# Nanobody substitutions against an alphaproteobacterial peptidase-domain protein

The target was a Peptidase S24/S26A/S26B/S26C domain-containing protein from Alphaproteobacteria.

Target sequence: MNGQPNIAQEILEGRPFFLTVADGDVTPQLNAGDRAQTEPLDGYEGAALYALHIDGELAIRRVTRQAGGIMLVSHDSDGAPIQKMAWAEFEDAVVGRVVAVVRELYFGGLN

Starting nanobody (VHH), numbered sequentially along the chain: DVQLQASGGGSVQAGGSLRLSCVASQNLDTNFFPGWYRQVPGSQRERVALIRGDEIRYAGSVEGRFTISRDNAKNSIYLQMNNLKPEDSAVYYCRAKSLVPYWGQGTQVTVSS

A model of the two together, with the target as the first chain:
Amino acid sequence: MNGQPNIAQEILEGRPFFLTVADGDVTPQLNAGDRAQTEPLDGYEGAALYALHIDGELAIRRVTRQAGGIMLVSHDSDGAPIQKMAWAEFEDAVVGRVVAVVRELYFGGLN
Amino acid sequence: DVQLQASGGGSVQAGGSLRLSCVASQNLDTNFFPGWYRQVPGSQRERVALIRGDEIRYAGSVEGRFTISRDNAKNSIYLQMNNLKPEDSAVYYCRAKSLVPYWGQGTQVTVSS
């Protein structure tokens, strides 16, 4: 993951950072290899794509808050299973919010 | 790894004050968001106060009564709790987080009416 020590510093100083979209995060809107521009956050700030630290890895998930301190967490894709997460678990996991996606197109060598 | 040790809990009558302390095994200033959380048995843990750089945030239920602060020379964060109410009774935990959270042991605060 690009800039892991720099990610902690960027979070502290409120600066955006980039995450490379992994195979497990692929959706109709996100392809593996995409660069997700991420704004650091320490909590929930509305329904959005969030960067979460889950099981030792950074992952991108759609998160929406429900009443009763429950967060709905899913891949951003049709038919993906929705998981429930307590508000406190989300606050432990959240690293930032995805605000833009940059996709590099490479045309050399493939044809 | 960061190790955190919370202390300063106890029993107090409503309207009283307590000061919680949390000592870290390393400096928290550059890589971590220090904060205080509380939990009543059977309920979810809730955030009480948080420091991120120059920004301080409080839960609405404690704003104006609680003050979070830090002493970087002692690798410590504090929670000054004034005008305590019975609903403030809980186990209080300090936390330091960047990518992963590190939690201290809890310290019990009990406020009697």

All structures and binding effects here were computed rather than measured.

## CDR1, CDR3 and their surroundings

The first mutant, Phe32→Trp/Leu99→Asn, was predicted to perform far below the reference (the best design so far, here the starting nanobody). In CDR3, Leu99 had nestled against target Ile7, His53 and Val95, while Phe32 in CDR1 only grazed target Leu12. The mutant could not be placed reliably on the target. A polar amide is plausibly a poor match for that largely hydrophobic patch, though the bulkier tryptophan may have contributed.

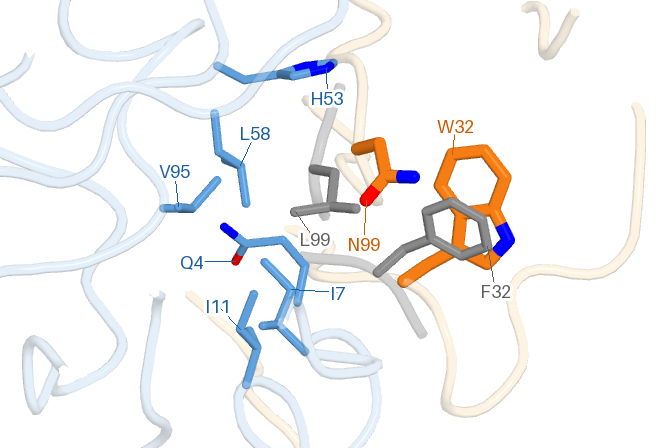
Leu99→Asn and Phe32→Trp, with old side chains in gray, new ones in orange, and target residues including Ile7, His53 and Val95 in blue. In every panel, a dashed line is a polar contact in that particular model; the description keeps to bonds found in a majority of the models.

The Arg57→Ser/Pro101→Tyr substitutions sharply reduced predicted affinity. Arg57 in CDR2 had been at the fringe of target Asp42 and Glu45, and Pro101 in CDR3 had rested against target Asp92. No dependable binding geometry emerged. Losing a positive charge near an acidic surface could have hurt, as could exchanging a compact, rigid proline for a large aromatic residue.

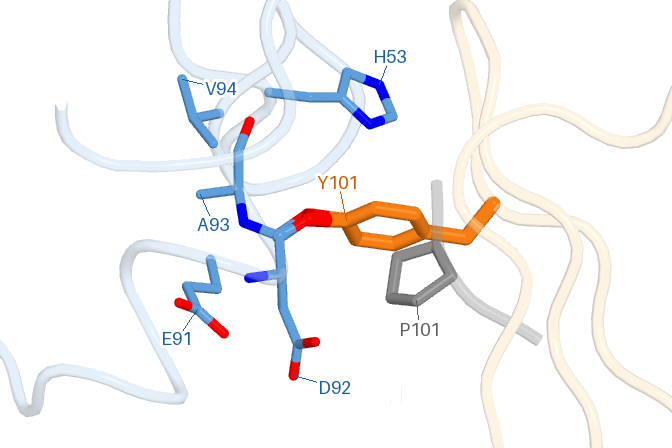
Pro101→Tyr, shown with target His53, Glu91, Asp92 and Val94.

As a variant of the reference, Phe33→Glu/Ser98→Phe was a much weaker predicted binder. Phe33 in CDR1 had leaned on target Ile11 and Asp42, and Ser98 in CDR3 had brushed target Ala8 and Ile11. The new complex was too uncertain to read. Glutamate may have been repelled by target Asp42, or the new phenylalanine may have crowded the target's N-terminal helix.

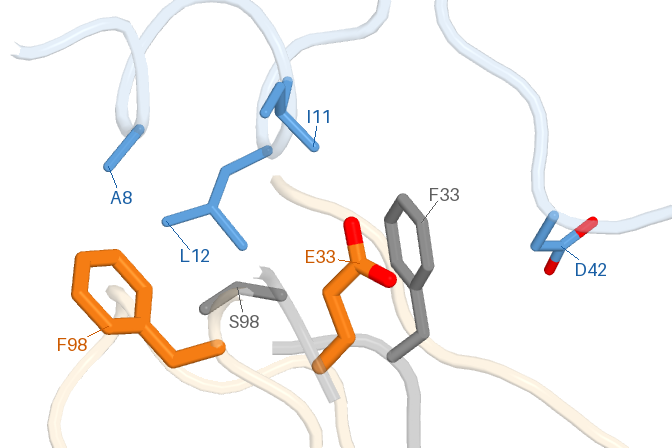
Phe33→Glu and Ser98→Phe, with target Ala8, Ile11, Leu12 and Asp42.

Relative to the reference, Ser98→Gly/Pro101→Lys was expected to bind worse. Lysine might seem a natural partner for target Asp92, where the proline had rested, but there was no trustworthy model to support such a pairing. Adding a glycine and removing a proline both loosen a backbone, so a floppier CDR3 is one possible explanation.

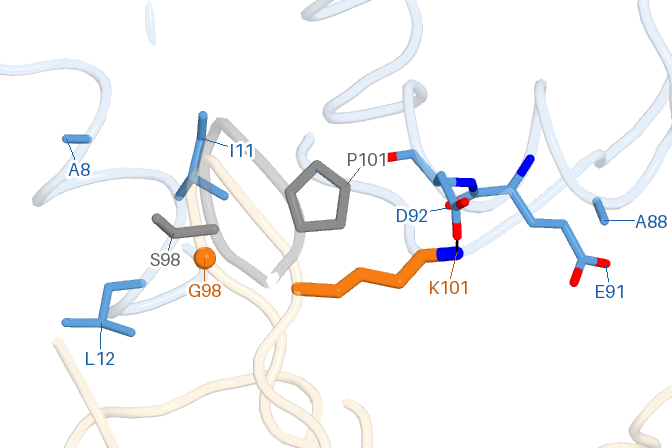
Pro101→Lys and Ser98→Gly, with target Ala8, Ile11, Glu91 and Asp92.

With Phe32→Asp/Lys97→Asn, predicted binding went down steeply. Lys97 in CDR3 had lain along target Asp92 and hydrogen-bonded to the backbone of target Val94. The mutant's placement was unresolved, but asparagine lacks both the reach and the charge of lysine. The aspartate also put an acid where binder Phe32 had skimmed the hydrophobic target Leu12.

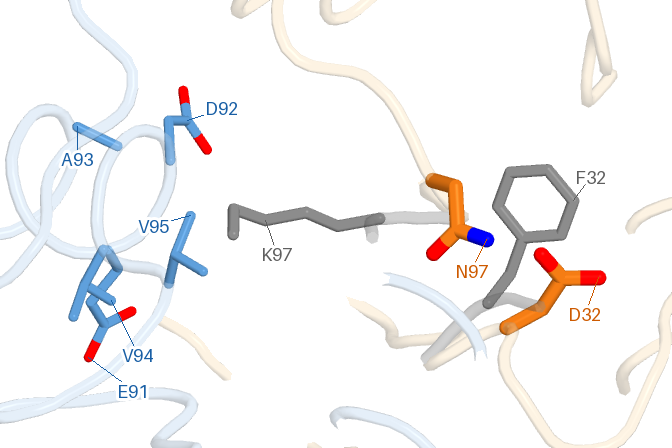
Lys97→Asn and Phe32→Asp laid onto the earlier design's pose, with target Glu91 through Val95.

Arg57→Lys/Leu99→Ile improved predicted binding. Lys57 formed a salt bridge with target Asp42, which the arginine had scarcely reached. Ile99 kept the contacts with target Ile7 and His53 and traded Val95 for Ile11, while binder Phe33 came away from target Asp42. Either the new charge pair or the reshaped hydrophobic side chain could account for the gain. Both substitutions were carried forward in the new reference.

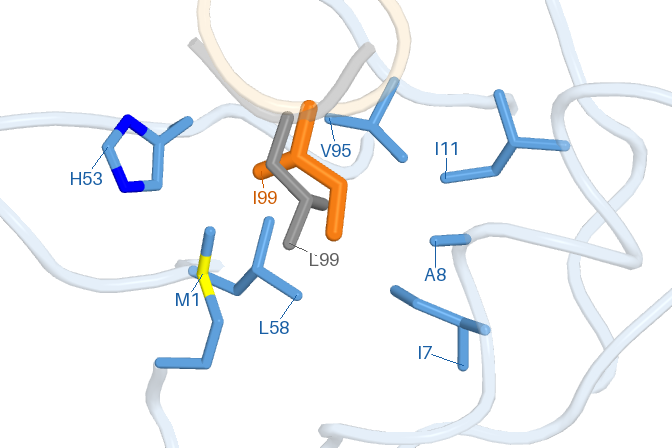
Leu99→Ile, with target Ile7, Ile11, His53 and Val95.

Assessed alone, Pro101→Leu left the binder far behind the reference in the predictions. The proline had sat against target Asp92, and the leucine mutant had no well-defined position on the target. Here the loss belonged to a single substitution. Since leucine is also nonpolar, proline's compact shape or its restraint on the backbone probably mattered more than hydrophobicity.

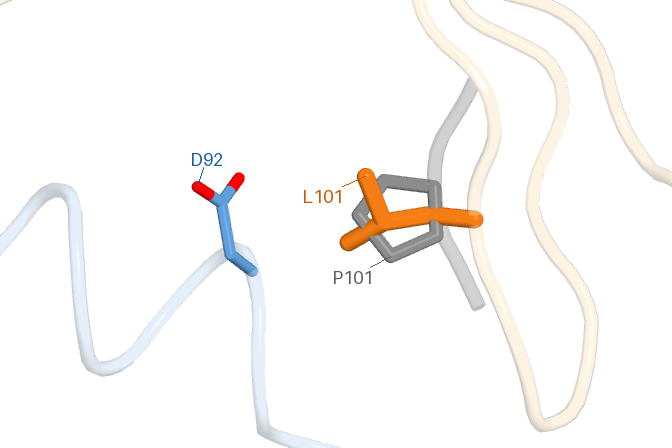
Pro101→Leu, shown with target Asp92.

## CDR2 and the edges of the interface

The Leu50→Tyr substitution reduced predicted affinity. Leu50 in CDR2 had fitted against target Asp42, whereas tyrosine made only glancing contact. Binder Phe33 regained its contact with that aspartate and binder Arg95 formed a salt bridge to it, but the bridge from binder Lys57 disappeared. The larger ring apparently rearranged this cluster, and the new interactions did not make up for the old.

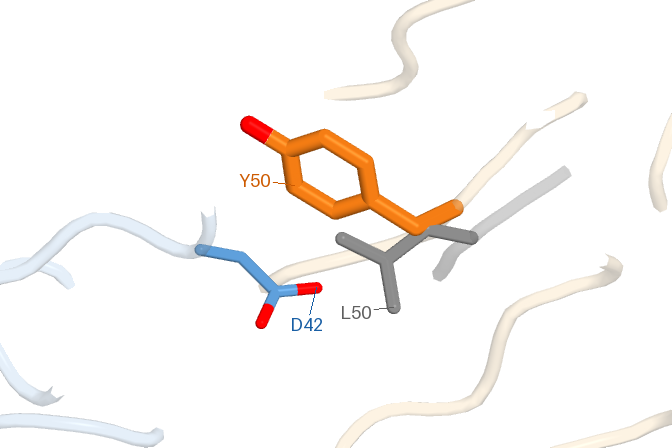
Leu50→Tyr, shown with target Asp42.

Thr30→Ile/Val100→Leu was modelled as a much weaker binder than the reference. In CDR1, Thr30 had lightly touched target Gln9 and Leu12, and isoleucine kept only the touch on Leu12. In CDR3, Leu100 engaged target His53 more fully than valine had, but neighboring Ile99 lost target Ile11. The loop may have shifted away from the helix, although such modest changes do not fully explain so large a drop.

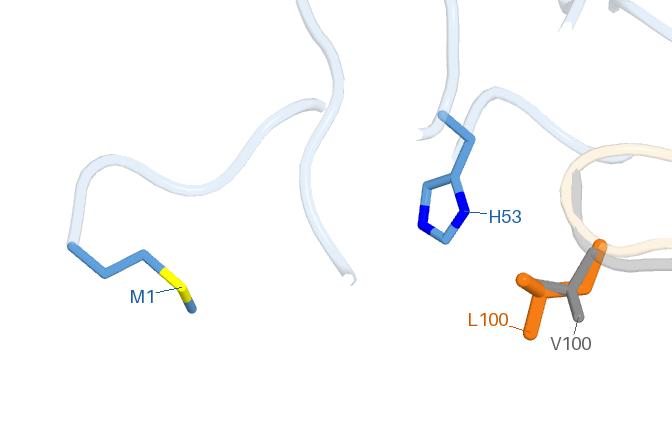
Val100→Leu, with target Met1 and His53.

Compared with the reference, Arg52→Leu was expected to bind far worse. Arg52 in CDR2 had hydrogen-bonded to the backbone of target Ile11, and the mutant yielded no convincing complex. Leucine's side chain cannot donate a hydrogen bond, which suggests that this position needed a polar group able to reach the target's main chain.

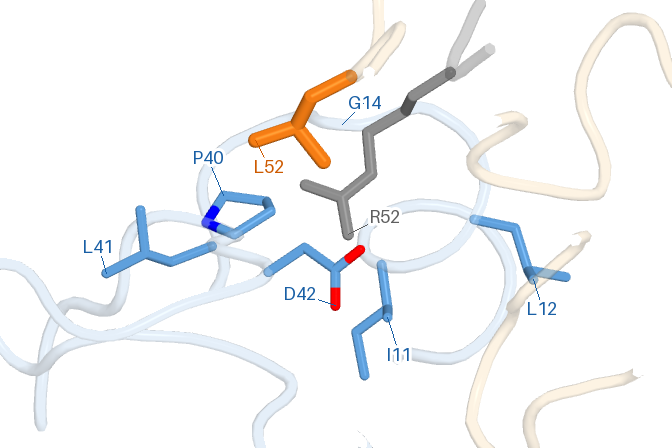
Arg52→Leu, with target Ile11, Leu12, Leu41 and Asp42.

Computed binding went down with Thr30→Asn/Arg95→Lys. Asn30 preserved the faint contacts with target Gln9 and Leu12. Arg95 in CDR3 had made a salt bridge with target Asp92 and a hydrogen bond to the backbone of target Glu91, while lysine merely brushed Glu91. Framework Gln44 also lost its hydrogen bond to the backbone of target Ala88. The contacts point toward a need for arginine's longer, forked side chain, though that substitution was not tested alone.

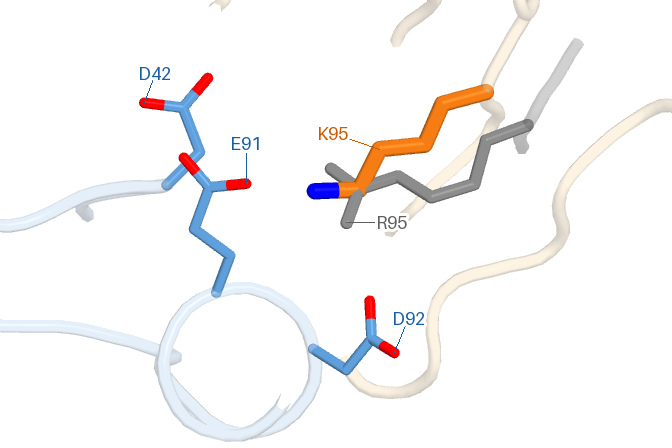
Arg95→Lys, with target Asp42, Glu91 and Asp92.

Arg52→Tyr strengthened predicted binding. In place of arginine's hydrogen bond to the backbone of target Ile11, tyrosine bonded to the backbone of target Leu41 and lay against both Leu41 and Asp42. It probably suited this target loop because it combines a broad ring with a polar tip, neither of which leucine offered. This mutant became the reference.

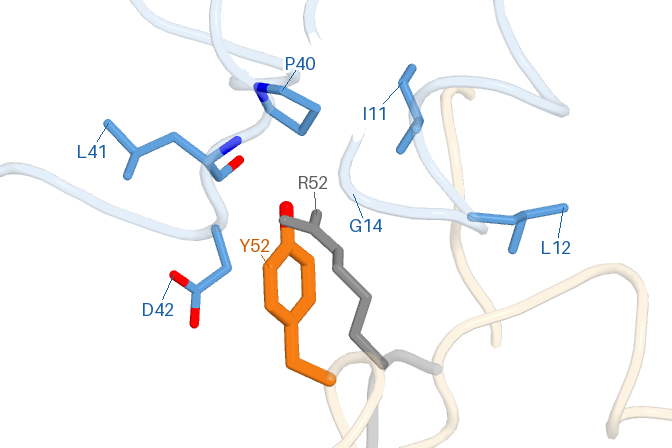
Arg52→Tyr, with target Ile11, Pro40, Leu41 and Asp42.

## Around the target's helices and Asp42 loop

Asn31→Tyr/Pro101→Asn was predicted to underperform the reference by a wide margin. Asn31 in CDR1 had made marginal contact with target Leu12, and binder Pro101 had still abutted target Asp92. The mutant's orientation could not be established. Losing the proline is a likely cause, given the earlier leucine result, but the added bulk in CDR1 cannot be excluded.

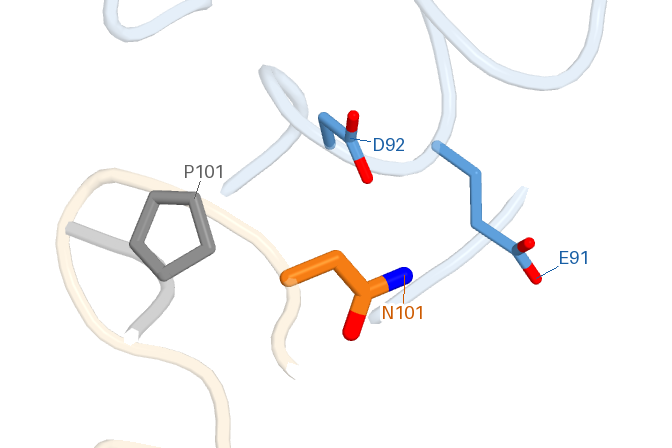
Pro101→Asn, with target Glu91 and Asp92.

The Phe33→Gln/Tyr52→Asn substitutions lowered modelled affinity. Binder Phe33 had covered target Ile11 and Leu12, which glutamine hardly reached. Binder Asn52 hydrogen-bonded to target Asp42 but gave up tyrosine's snug fit and its bond to the backbone of target Leu41. The new polar interaction seemingly could not repay the loss of both aromatic surfaces.

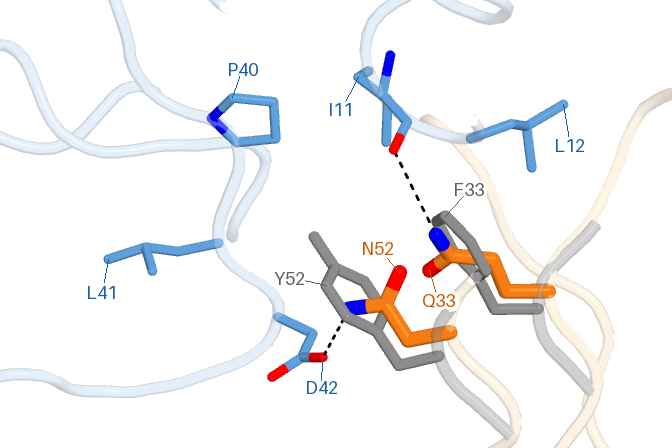
Tyr52→Asn and Phe33→Gln, with target Ile11, Leu12, Leu41 and Asp42.

As a variant of the reference, Phe33→Ile/Leu50→His was a far weaker binder in the predictions. His50 stayed against target Asp42 and added a hydrogen bond to it, but Ile33 only skimmed target Leu12 and Asp42. Elsewhere in the binder, Lys57 lost its salt bridge, Ile99 lost target Ile7, and Tyr52 switched its backbone partner from target Leu41 to Ile11. The disturbance across the interface probably outweighed the local gain.

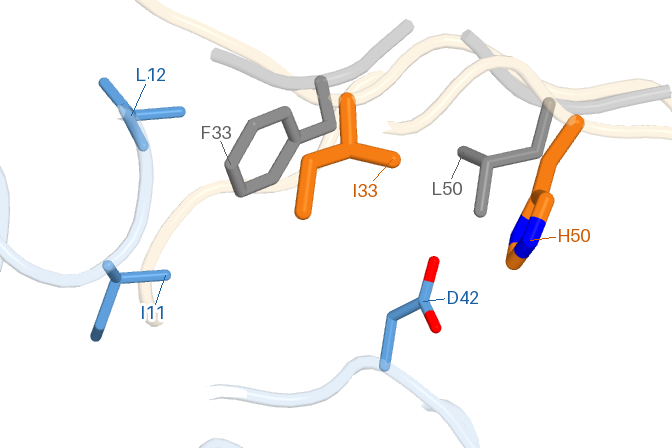
Phe33→Ile and Leu50→His, with target Ile11, Leu12 and Asp42.

Relative to the reference, Lys97→Phe was expected to bind much worse. No credible bound arrangement was found. A phenyl ring cannot reproduce lysine's hydrogen bond to the backbone of target Val94, nor offer a positive charge beside target Asp92. Together with the earlier asparagine mutant, this suggests a site that prefers a long, cationic donor.

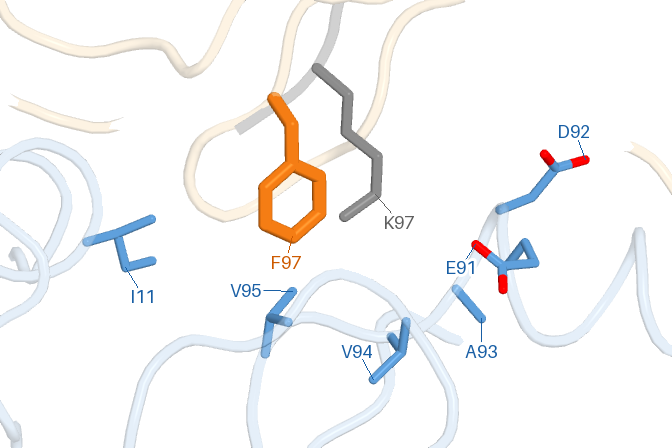
Lys97→Phe, with target Ile11, Asp92, Val94 and Val95.

With Asn31→Met, predicted binding fell sharply. Methionine, like asparagine, only grazed target Leu12, but other contacts moved. Binder Phe32 settled onto target Ile11 and Leu12, and binder Phe33 exchanged target Leu12 for Leu41. Framework Gln44 lost its contact with target Ala86 and its hydrogen bond to the backbone of target Trp87. Asn31 may therefore have mattered indirectly, by shaping CDR1 and the way the nanobody sat.

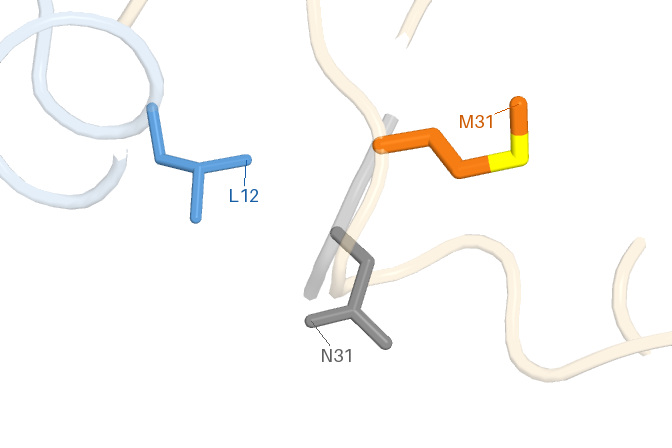
Asn31→Met, shown with target Leu12.

Phe32→Tyr/Ser98→Thr improved computed binding. Tyr32 remained at the periphery of target Leu12, as phenylalanine had. Ser98 had rested on target Leu12 in the reference, and threonine extended that contact to target Ala8 and Ile11. Its extra methyl group plausibly filled a small space against the helix, although a contribution from Tyr32 cannot be separated out. Both substitutions were kept.

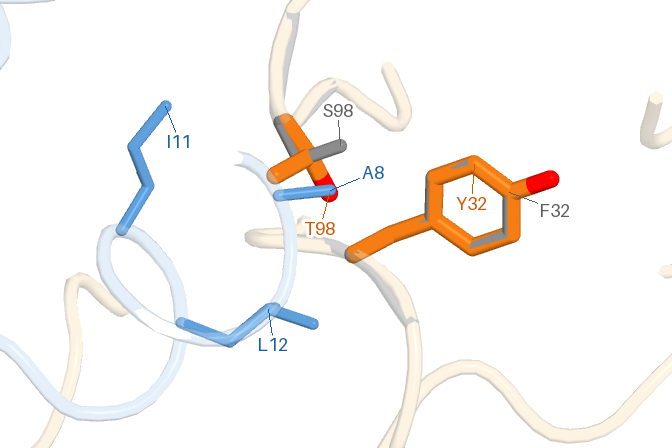
Ser98→Thr and Phe32→Tyr, with target Ala8, Ile11 and Leu12.

When Tyr52→His/Thr98→Arg was assessed, it was predicted to fall far short of the reference. The model was too uncertain to assign new contacts. Arginine is large and charged, an unlikely fit where threonine had met target Ala8, Ile11 and Leu12. Histidine may also have been too short to reproduce tyrosine's bond to the backbone of target Leu41.

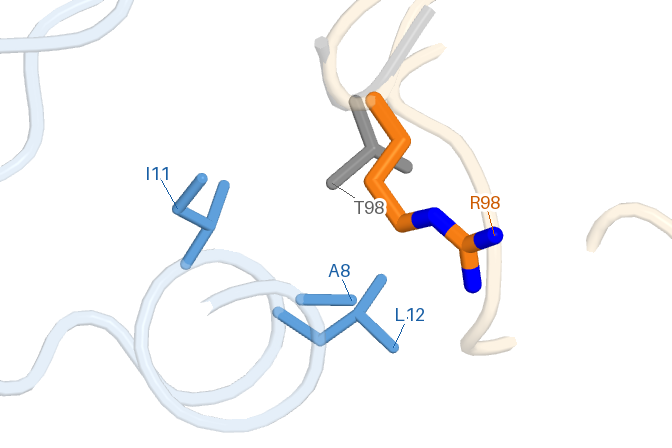
Thr98→Arg, with target Ala8, Ile11 and Leu12.

## The interface as a whole

The best design carried Phe32→Tyr/Arg52→Tyr/Arg57→Lys/Ser98→Thr/Leu99→Ile. It was predicted to bind far better than the starting nanobody, and its interface was modelled with confidence.

Its sequence: DVQLQASGGGSVQAGGSLRLSCVASQNLDTNYFPGWYRQVPGSQRERVALIYGDEIKYAGSVEGRFTISRDNAKNSIYLQMNNLKPEDSAVYYCRAKTIVPYWGQGTQVTVSS

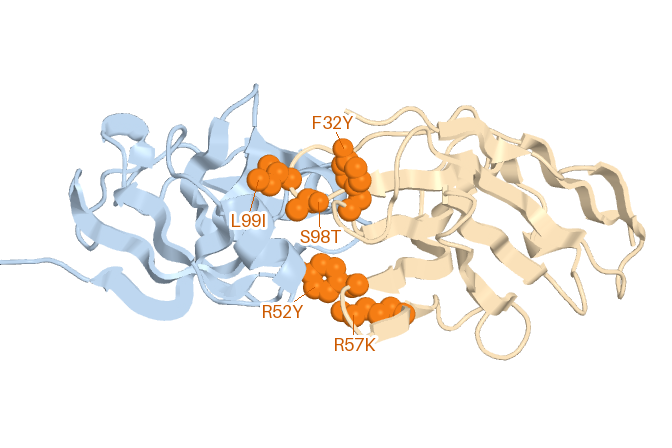
The whole final complex, with the target in pale blue, the binder in pale orange, and side chains that differ from the start as orange spheres.

Against the target's N-terminal helix, the predictions favored closely fitted nonpolar surfaces. Binder Phe33 laid an aromatic ring over target Ile11 and Leu12, and the small, branched Thr98 met those residues and target Ala8. Binder Ile99 spanned from the helix to target His53 and Val95.

At the target's Leu41–Asp42 loop, they favored binder Leu50, a ring with a hydrogen-bonding tip at Tyr52, and positive charges at Arg47 and Lys57 to pair with the aspartate. Around target Asp92, they favored the binder's long, basic Arg95 and Lys97, which also bonded to the target backbone, supported by Pro101 and Trp103. Framework Gln44 added hydrogen bonds to the backbone of target Gly69, Trp87 and Ala88.

The clearest things to avoid in the binder, from single substitutions, were leucine at 52 or 101, aromatic rings at 50 or 97, and methionine at 31. Paired substitutions also argued, less directly, against replacing Phe33 or Arg95, placing a large residue at 98, or making 99 polar. Every mutant that removed Pro101 was predicted to bind worse, and a new contact was no guarantee of improvement when established ones were lost elsewhere.